Student: A tryptophan lies on a strand of this target, the small ribosomal subunit protein bS6 from Aquificota, among nonpolar and charged neighbours. What suits such a surface? We begin with a helical minibinder of 77 residues.

Target: MEKRCYESVVVFTPDLTEQEQEEQIKWVKELIAKNDGQLLKVDVWGKRKLAYEIEKKKEGYYVLFLFWGTPYTVEGMEKAYRINHNILRYLTVKRKDKECEKEEPKEQ

Starting binder: NREEIVEEVIEEYPEEIELIAEKYEFTEEQVREKLYAGNGELLFRKLKRRKKKGPLSPDEERIYRFLKELVRRWQEQ

Folding the sequences together gives this model.
């Protein structure tokens, strides 16, 4: 199955320490790899106010992951997201392949 | 409530659902499900952040304006 460019935005609970935030990010990185994906970039947006309250939280910790993967990659990631109590919301979308190509390590 | 607001905005801007579906390779039903779950905010923030780095395409601008209106109505609660 050909790999395509995906990005996944994950909103974590605001109640995490910096160390716990790093552990959650690492967990997603490992999840991508476990499901045959190739992580390209982690873009931390940080804590932001939610448009509406979720589970009595008024903020969330937003992180974007850019990666090469397949529909299988995305399915496995989102199954794991659903049972992770630290995740309030998530959205994974397909992107044009050139968006991922821009973030690949350069070969000189 | 949040879901009623989604329904109102979809009725006012029906073409934008199809545009989102085509842009991100979802079905229109999947787009509706994601909006009812509240995920329009995530897409809005992504486009808002991208807009700071350069102009959006015409299709992205329409999607951005649609999502901005949705978020605005949610925040008026």
């Amino acid at each position: 199955m050909e790999k395509r460019c995906y990005e996944s935005v994950v909103v974590f609970t605001p109640d995490l320490t910096e160390q716990e935030q790093e552990e959650q990010i690492k967990w997603v990185k490992e999840l991508i790899a476990k499901n045959d994906g190739q992580l390209l970039k982690v873009d931390v947006w940080g804590k932001r106010k939610l448009a509406y309250e979720i589970e009595k939280k008024k903020e969330g910790y937003y992180v974007l992951f850019l990666f090469w993967g397949t529909p299988y990659t995305v399915e496995g990631m989102e199954k794991a997201y659903r049972i992770n109590h630290n995740i309030l919301r998530y959205l994974t979308v397909k992107r044009k392949d050139k968006e991922c190509e821009k973030e690949e390590p350069k070969e000189q | 409530n949040r879901e009623e607001i989604v329904e109102e905005v979809i009725e006012e801007y029906p073409e934008e659902i199809e545009l989102i579906a085509e842009k991100y390779e979802f079905t229109e039903e999947q787009v509706r499900e994601k909006l009812y779950a509240g995920n329009g905010e995530l897409l809005f923030r992504k486009l808002k952040r991208r807009k700071k780095k350069g102009p959006l395409s015409p299709d992205e601008e329409r999607i951005y304006r649609f999502l901005k209106e949705l978020v605005r109505r949610w925040q008026e609660q």

Tutor: Every structure and change in binding here is computed, not measured.

Student: The first step is A37W+Q75L. Binder Ala37, in helix 3, makes a backbone hydrogen bond to target Arg89, and Gln75, in helix 5, grazes target Ala51. Does this push affinity up or down?

Tutor: Far down, by prediction. No reliable placement emerges, so contacts can't explain the loss, and neither mutation can be singled out.

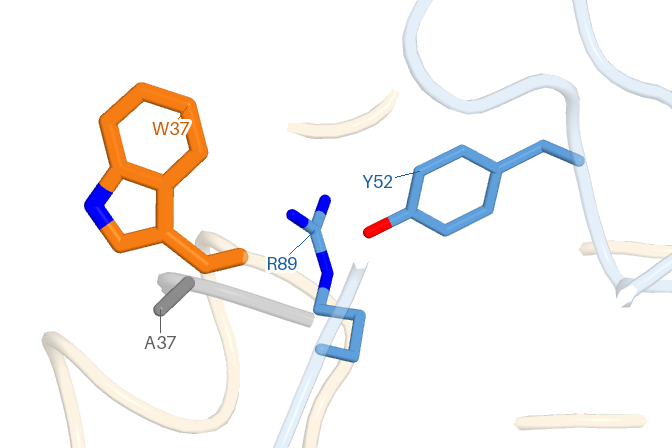
A37W near target Tyr52 and Arg89, with the old side chain gray, the new one orange and target residues blue. Only one of the repeated predictions is pictured each time, with dashes for its possible hydrogen bonds; the description keeps to bonds found in a majority of the models.

Student: Binder Lys46, in helix 4, lies against target Trp45 and forms a salt bridge with Glu7, close to the positive Arg95. Is K46L neutral?

Tutor: No, it's predicted to be highly beneficial and becomes the current lead. Leu46 nestles against target Val9 and Trp45, while binder Arg50 takes over the Glu7 bridge and touches Arg95. Leucine probably suits this nonpolar patch better and eases charge repulsion.

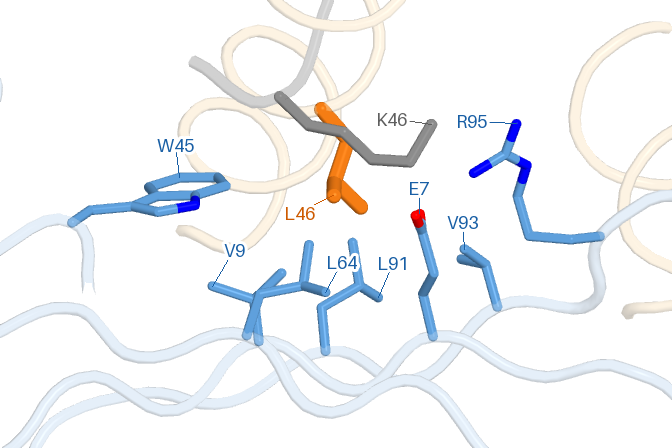
K46L among target Glu7, Val9, Trp45 and Arg95.

Student: Would K34L+R50K strengthen the grip? Binder Lys34, in helix 3, brushes target Leu91, and Arg50, in helix 4, has those new contacts.

Tutor: No, the modelled grip weakens. Leu34 finds no lasting contact, and Lys50 loses the bridge while staying near target Arg95. Either mutation could be responsible.

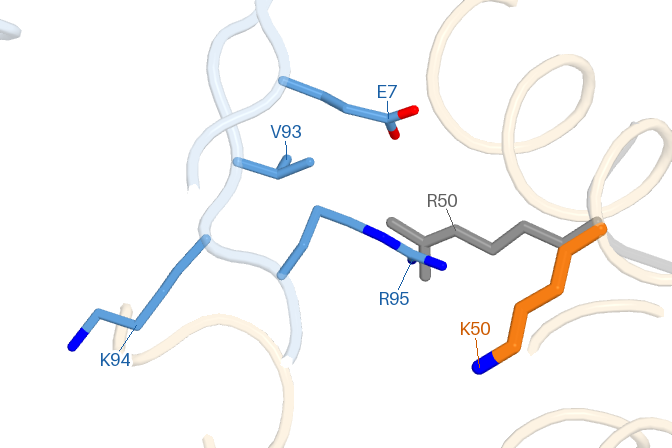
R50K near target Glu7 and Arg95.

Student: Binder Leu46 rests on target Val9 and Trp45. How does L46Q bind compared with the current lead?

Tutor: More weakly, in the prediction. Gln46 keeps Val9 and hydrogen-bonds to target Glu7, but leaves Trp45, and binder Arg50 loses its bridge. A polar bond seems a poor trade for nonpolar contact with the tryptophan.

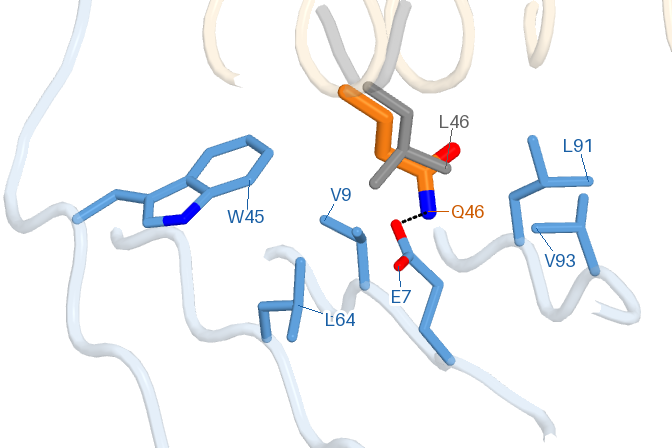
L46Q beside target Glu7, Val9 and Trp45.

Student: Binder Arg45, in helix 4, touches target Trp45, Tyr62 and the similarly charged Arg48, and hydrogen-bonds to the backbone of Lys49. Which way does R45Y move affinity?

Tutor: Predicted affinity drops sharply. The binder sits differently, and Tyr45 has no stable partner. Arginine's reach and hydrogen-bonding tip likely help set the orientation, despite the positive neighbour.

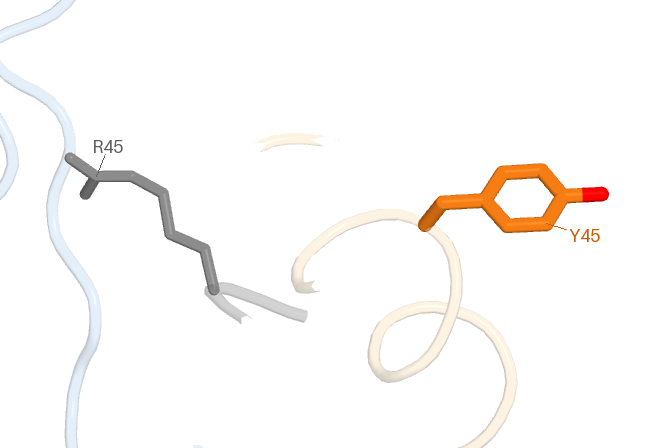
R45Y, with the earlier binder overlaid on the variant.

Student: Is Y24L+L42Y neutral? Binder Tyr24, in helix 2, touches target Val93, while Leu42, in helix 4, sits among target Val11, Tyr62, Arg89, Tyr90 and Leu91.

Tutor: No, it's computed to be very detrimental, leaving no trustworthy bound structure. Tyrosine may be too bulky for the space around position 42, though the accompanying mutation prevents a firm conclusion.

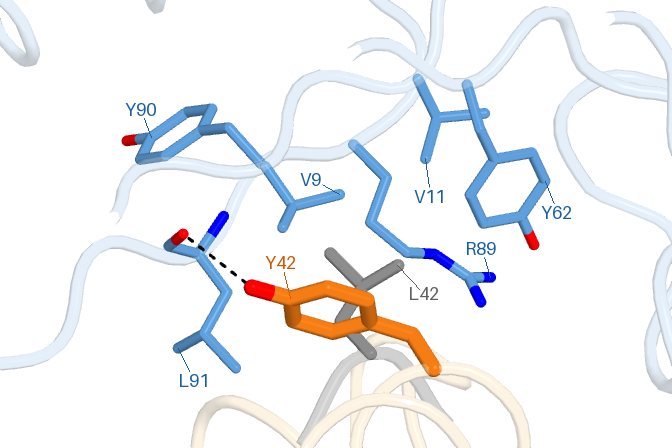
L42Y among target Val11, Tyr62, Tyr90 and Leu91.

Student: Binder Ala37 has its backbone bond to target Arg89. Glu41, in helix 4, touches target Ala51 and hydrogen-bonds to its backbone and to Tyr62. Would A37G+E41L tighten the hold?

Tutor: No, it's expected to loosen. Gly37 keeps the backbone bond, and Leu41 still touches Ala51 but lacks glutamate's hydrogen bonds. That loss could explain it, as could glycine's flexibility within a helix.

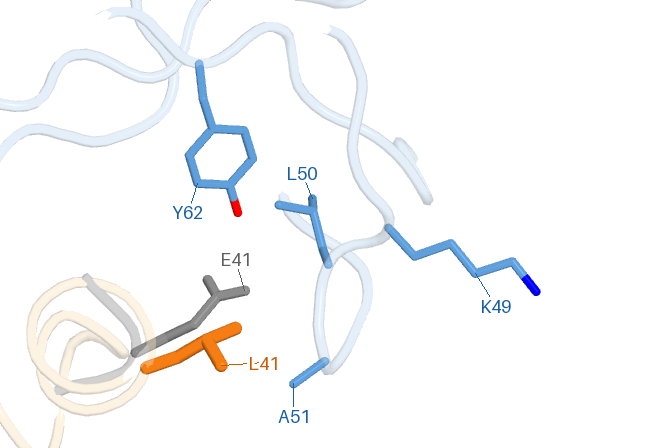
E41L near target Ala51 and Tyr62.

Student: Binder Arg50 pairs with target Glu7 and leans on Arg95. How does R50Q compare with the current lead?

Tutor: It's predicted to bind far more weakly, with no dependable placement. Losing the positive charge near Glu7 may matter, but there are no contacts to confirm that.

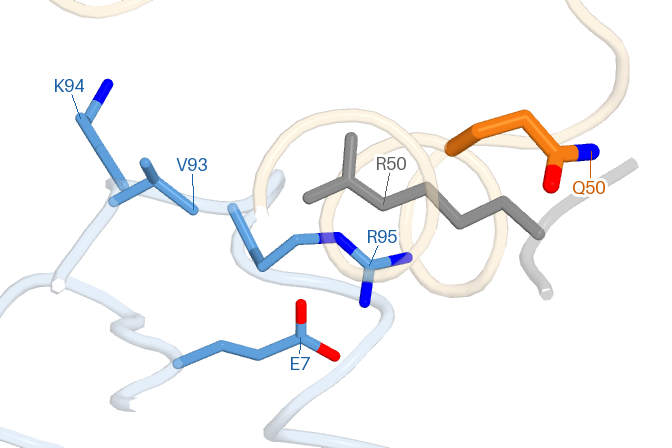
R50Q overlaid on the earlier design's pose, near target Glu7 and Arg95.

Student: Binder Glu25, in a loop, forms salt bridges with target Arg4 and Lys94. Does E25D send affinity up or down?

Tutor: Neither, the prediction suggests. The shorter Asp25 keeps only the Lys94 bridge, so the link to Arg4 appears to add little.

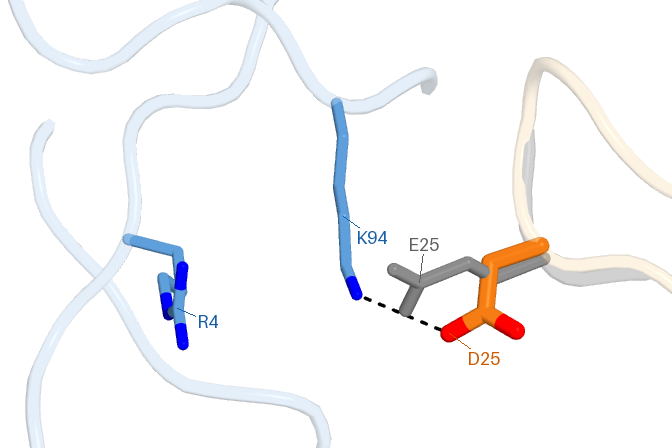
E25D beside target Arg4 and Lys94.

Student: Is L42K neutral, given binder Leu42's seat among target Val11, Tyr62 and Arg89 through Leu91?

Tutor: No, it's predicted to do great harm, and no convincing complex forms. Burying a charge among nonpolar side chains, next to the positive Arg89, is probably costly.

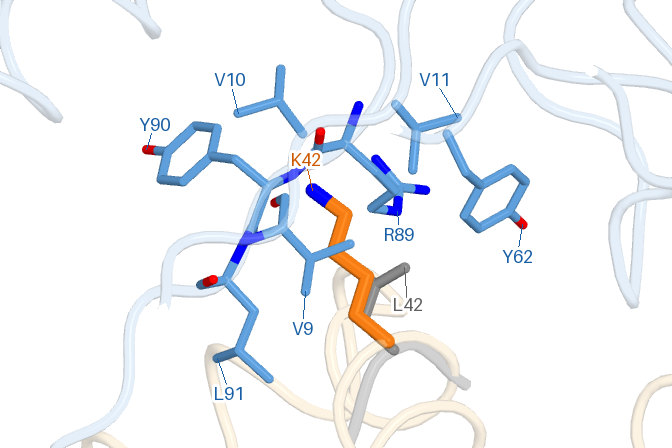
L42K overlaid on the earlier design's pose, among target Val11, Tyr62, Arg89 and Leu91.

Student: Would E25Y strengthen binding? It removes the binder charge that pairs with target Arg4 and Lys94.

Tutor: No, modelled binding stays roughly where it was, so Glu25 remains. Tyr25 lies against Lys94 without a salt bridge. Binder Lys34, Glu41 and Leu46 gain packing against target Leu91, Tyr62 and Val93 respectively, while Arg50 stops leaning on target Arg95. The loop's charge seems dispensable, or these shifts compensate.

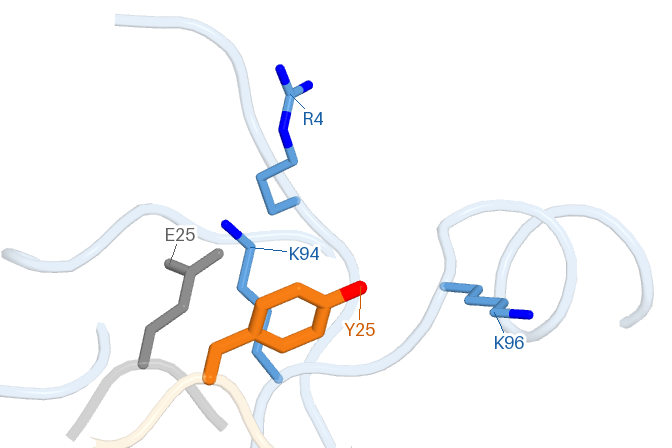
E25Y near target Arg4, Lys94 and Lys96.

Student: Binder Arg45 spans target Trp45, Arg48 and Tyr62 and bonds to the Lys49 backbone. How does R45H bind by comparison?

Tutor: Much more weakly, as computed. The binder again shifts, and His45 holds on to nothing consistently. Apparently neither ring can replace arginine's long, flexible side chain.

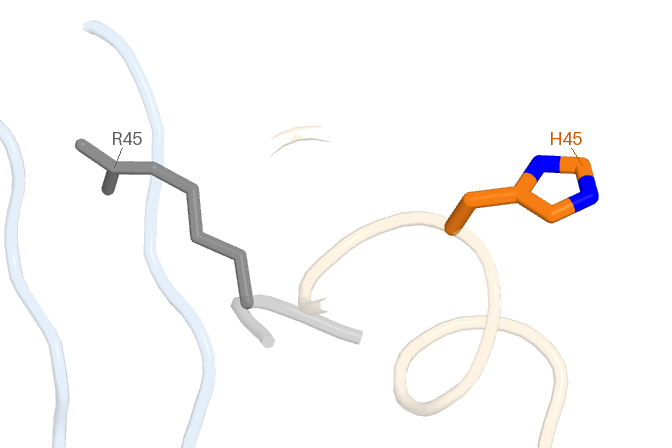
R45H, with the earlier binder overlaid on the variant.

Student: Binder Arg2, at the start of helix 1, touches target Tyr52. Does R2P raise or lower affinity?

Tutor: It raises predicted affinity greatly and joins K46L in the current lead. Pro2 still touches Tyr52, while binder Gly38 loses its backbone bond to that tyrosine and Arg50 its bridge to target Glu7. The contacts don't explain the gain. Proline might steady the helix's first turn or fit well against the aromatic ring.

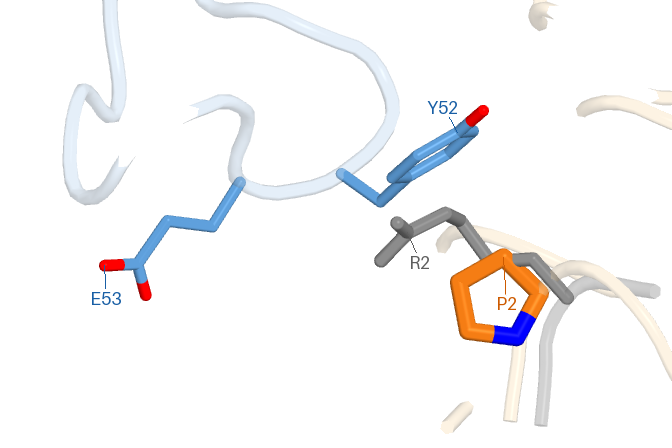
R2P beside target Tyr52 and Glu53.

Student: In helix 4, binder Asn39 hydrogen-bonds to the backbone of target Tyr90, and Leu42 now touches target Val9 as well as its earlier partners. Is N39G+L42I neutral?

Tutor: No, it's predicted to be beneficial, and both mutations enter the current lead. Gly39 only skims target Leu91, and Ile42 keeps leucine's partners except Tyr62. Binder Lys34 settles on Leu91 and Arg50 regains target Glu7, though Glu41 loses its bond to Tyr62. The helix may seat more comfortably, but neither mutation can take sole credit.

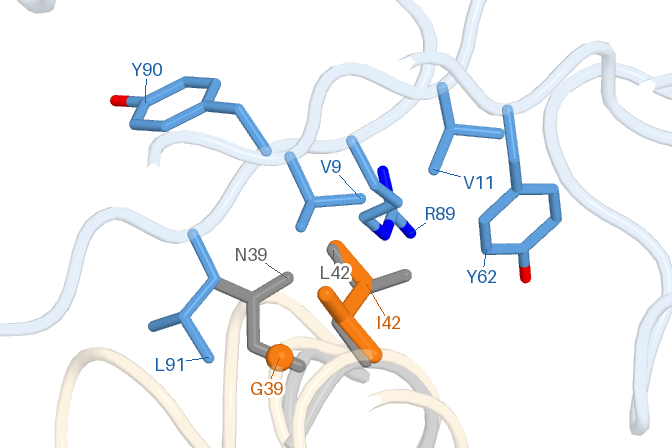
N39G+L42I near target Val9, Val11, Tyr90 and Leu91.

Student: With binder Arg50 again bridging to target Glu7 and resting on Arg95, would R50K alone strengthen the grip?

Tutor: No, predicted binding is about the same, and Arg50 stays. Lys50 remains near Arg95 without the bridge. Given the result with glutamine, positive charge may matter more than that particular pairing. This also casts suspicion on K34L in the earlier step, although the background differs.

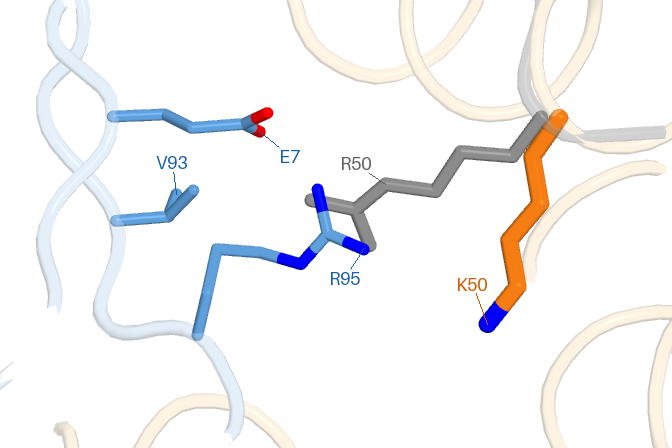
R50K near target Glu7, Val93 and Arg95.

Student: Binder Arg49, in helix 4, forms a salt bridge with target Asp43 and lies on Trp45, near Arg48. How does R49A compare?

Tutor: It's expected to bind much as the current lead does, so it isn't adopted. Ala49 hardly reaches Trp45. Relief from repulsion by Arg48 may offset the lost contacts.

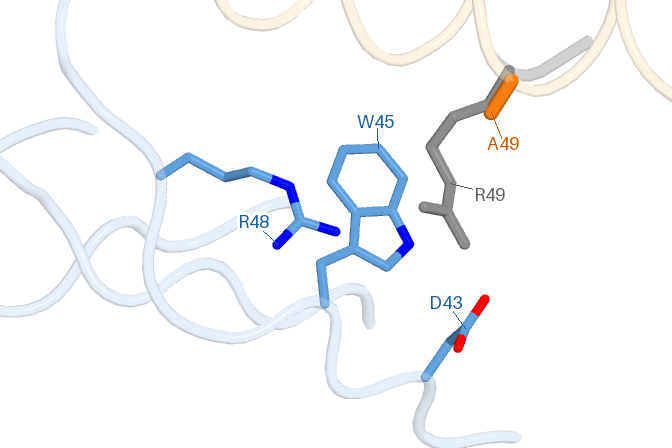
R49A beside target Asp43, Trp45 and Arg48.

Student: Which design comes out best overall?

Tutor: The one carrying R2P+N39G+L42I+K46L, with a confidently modelled interface and far better predicted binding than the start.

Final binder: NPEEIVEEVIEEYPEEIELIAEKYEFTEEQVREKLYAGGGEILFRLLKRRKKKGPLSPDEERIYRFLKELVRRWQEQ

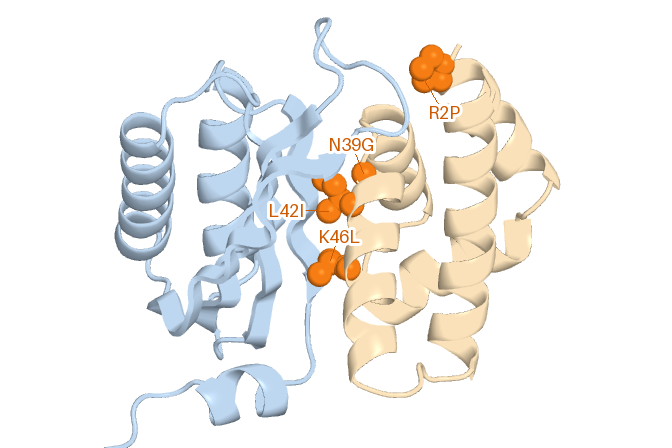
The final complex, with the target pale blue, the binder pale orange and side chains that differ from the start as orange spheres.

Student: So what does this target want from a binder?

Tutor: The predictions favor an interface carried by binder helix 4. Its centre takes aliphatic side chains: isoleucine or leucine at 42 against target Val9, Val11 and Leu91, and leucine at 46 against Val9 and Trp45. Around them, they favor arginine at 45 reaching the target's Lys49 backbone, a positive residue at 50 near target Glu7 and, less certainly, glutamate at 41 and glycine at 39. Outside that helix, proline is favored at 2, beside target Tyr52.

They argue against lysine and perhaps bulky rings at 42, lysine or glutamine at 46, tyrosine or histidine at 45, and glutamine at 50. Binder positions 25 and 49 tolerate the changes tried, so a salt bridge in a model need not be one that predicted binding depends on.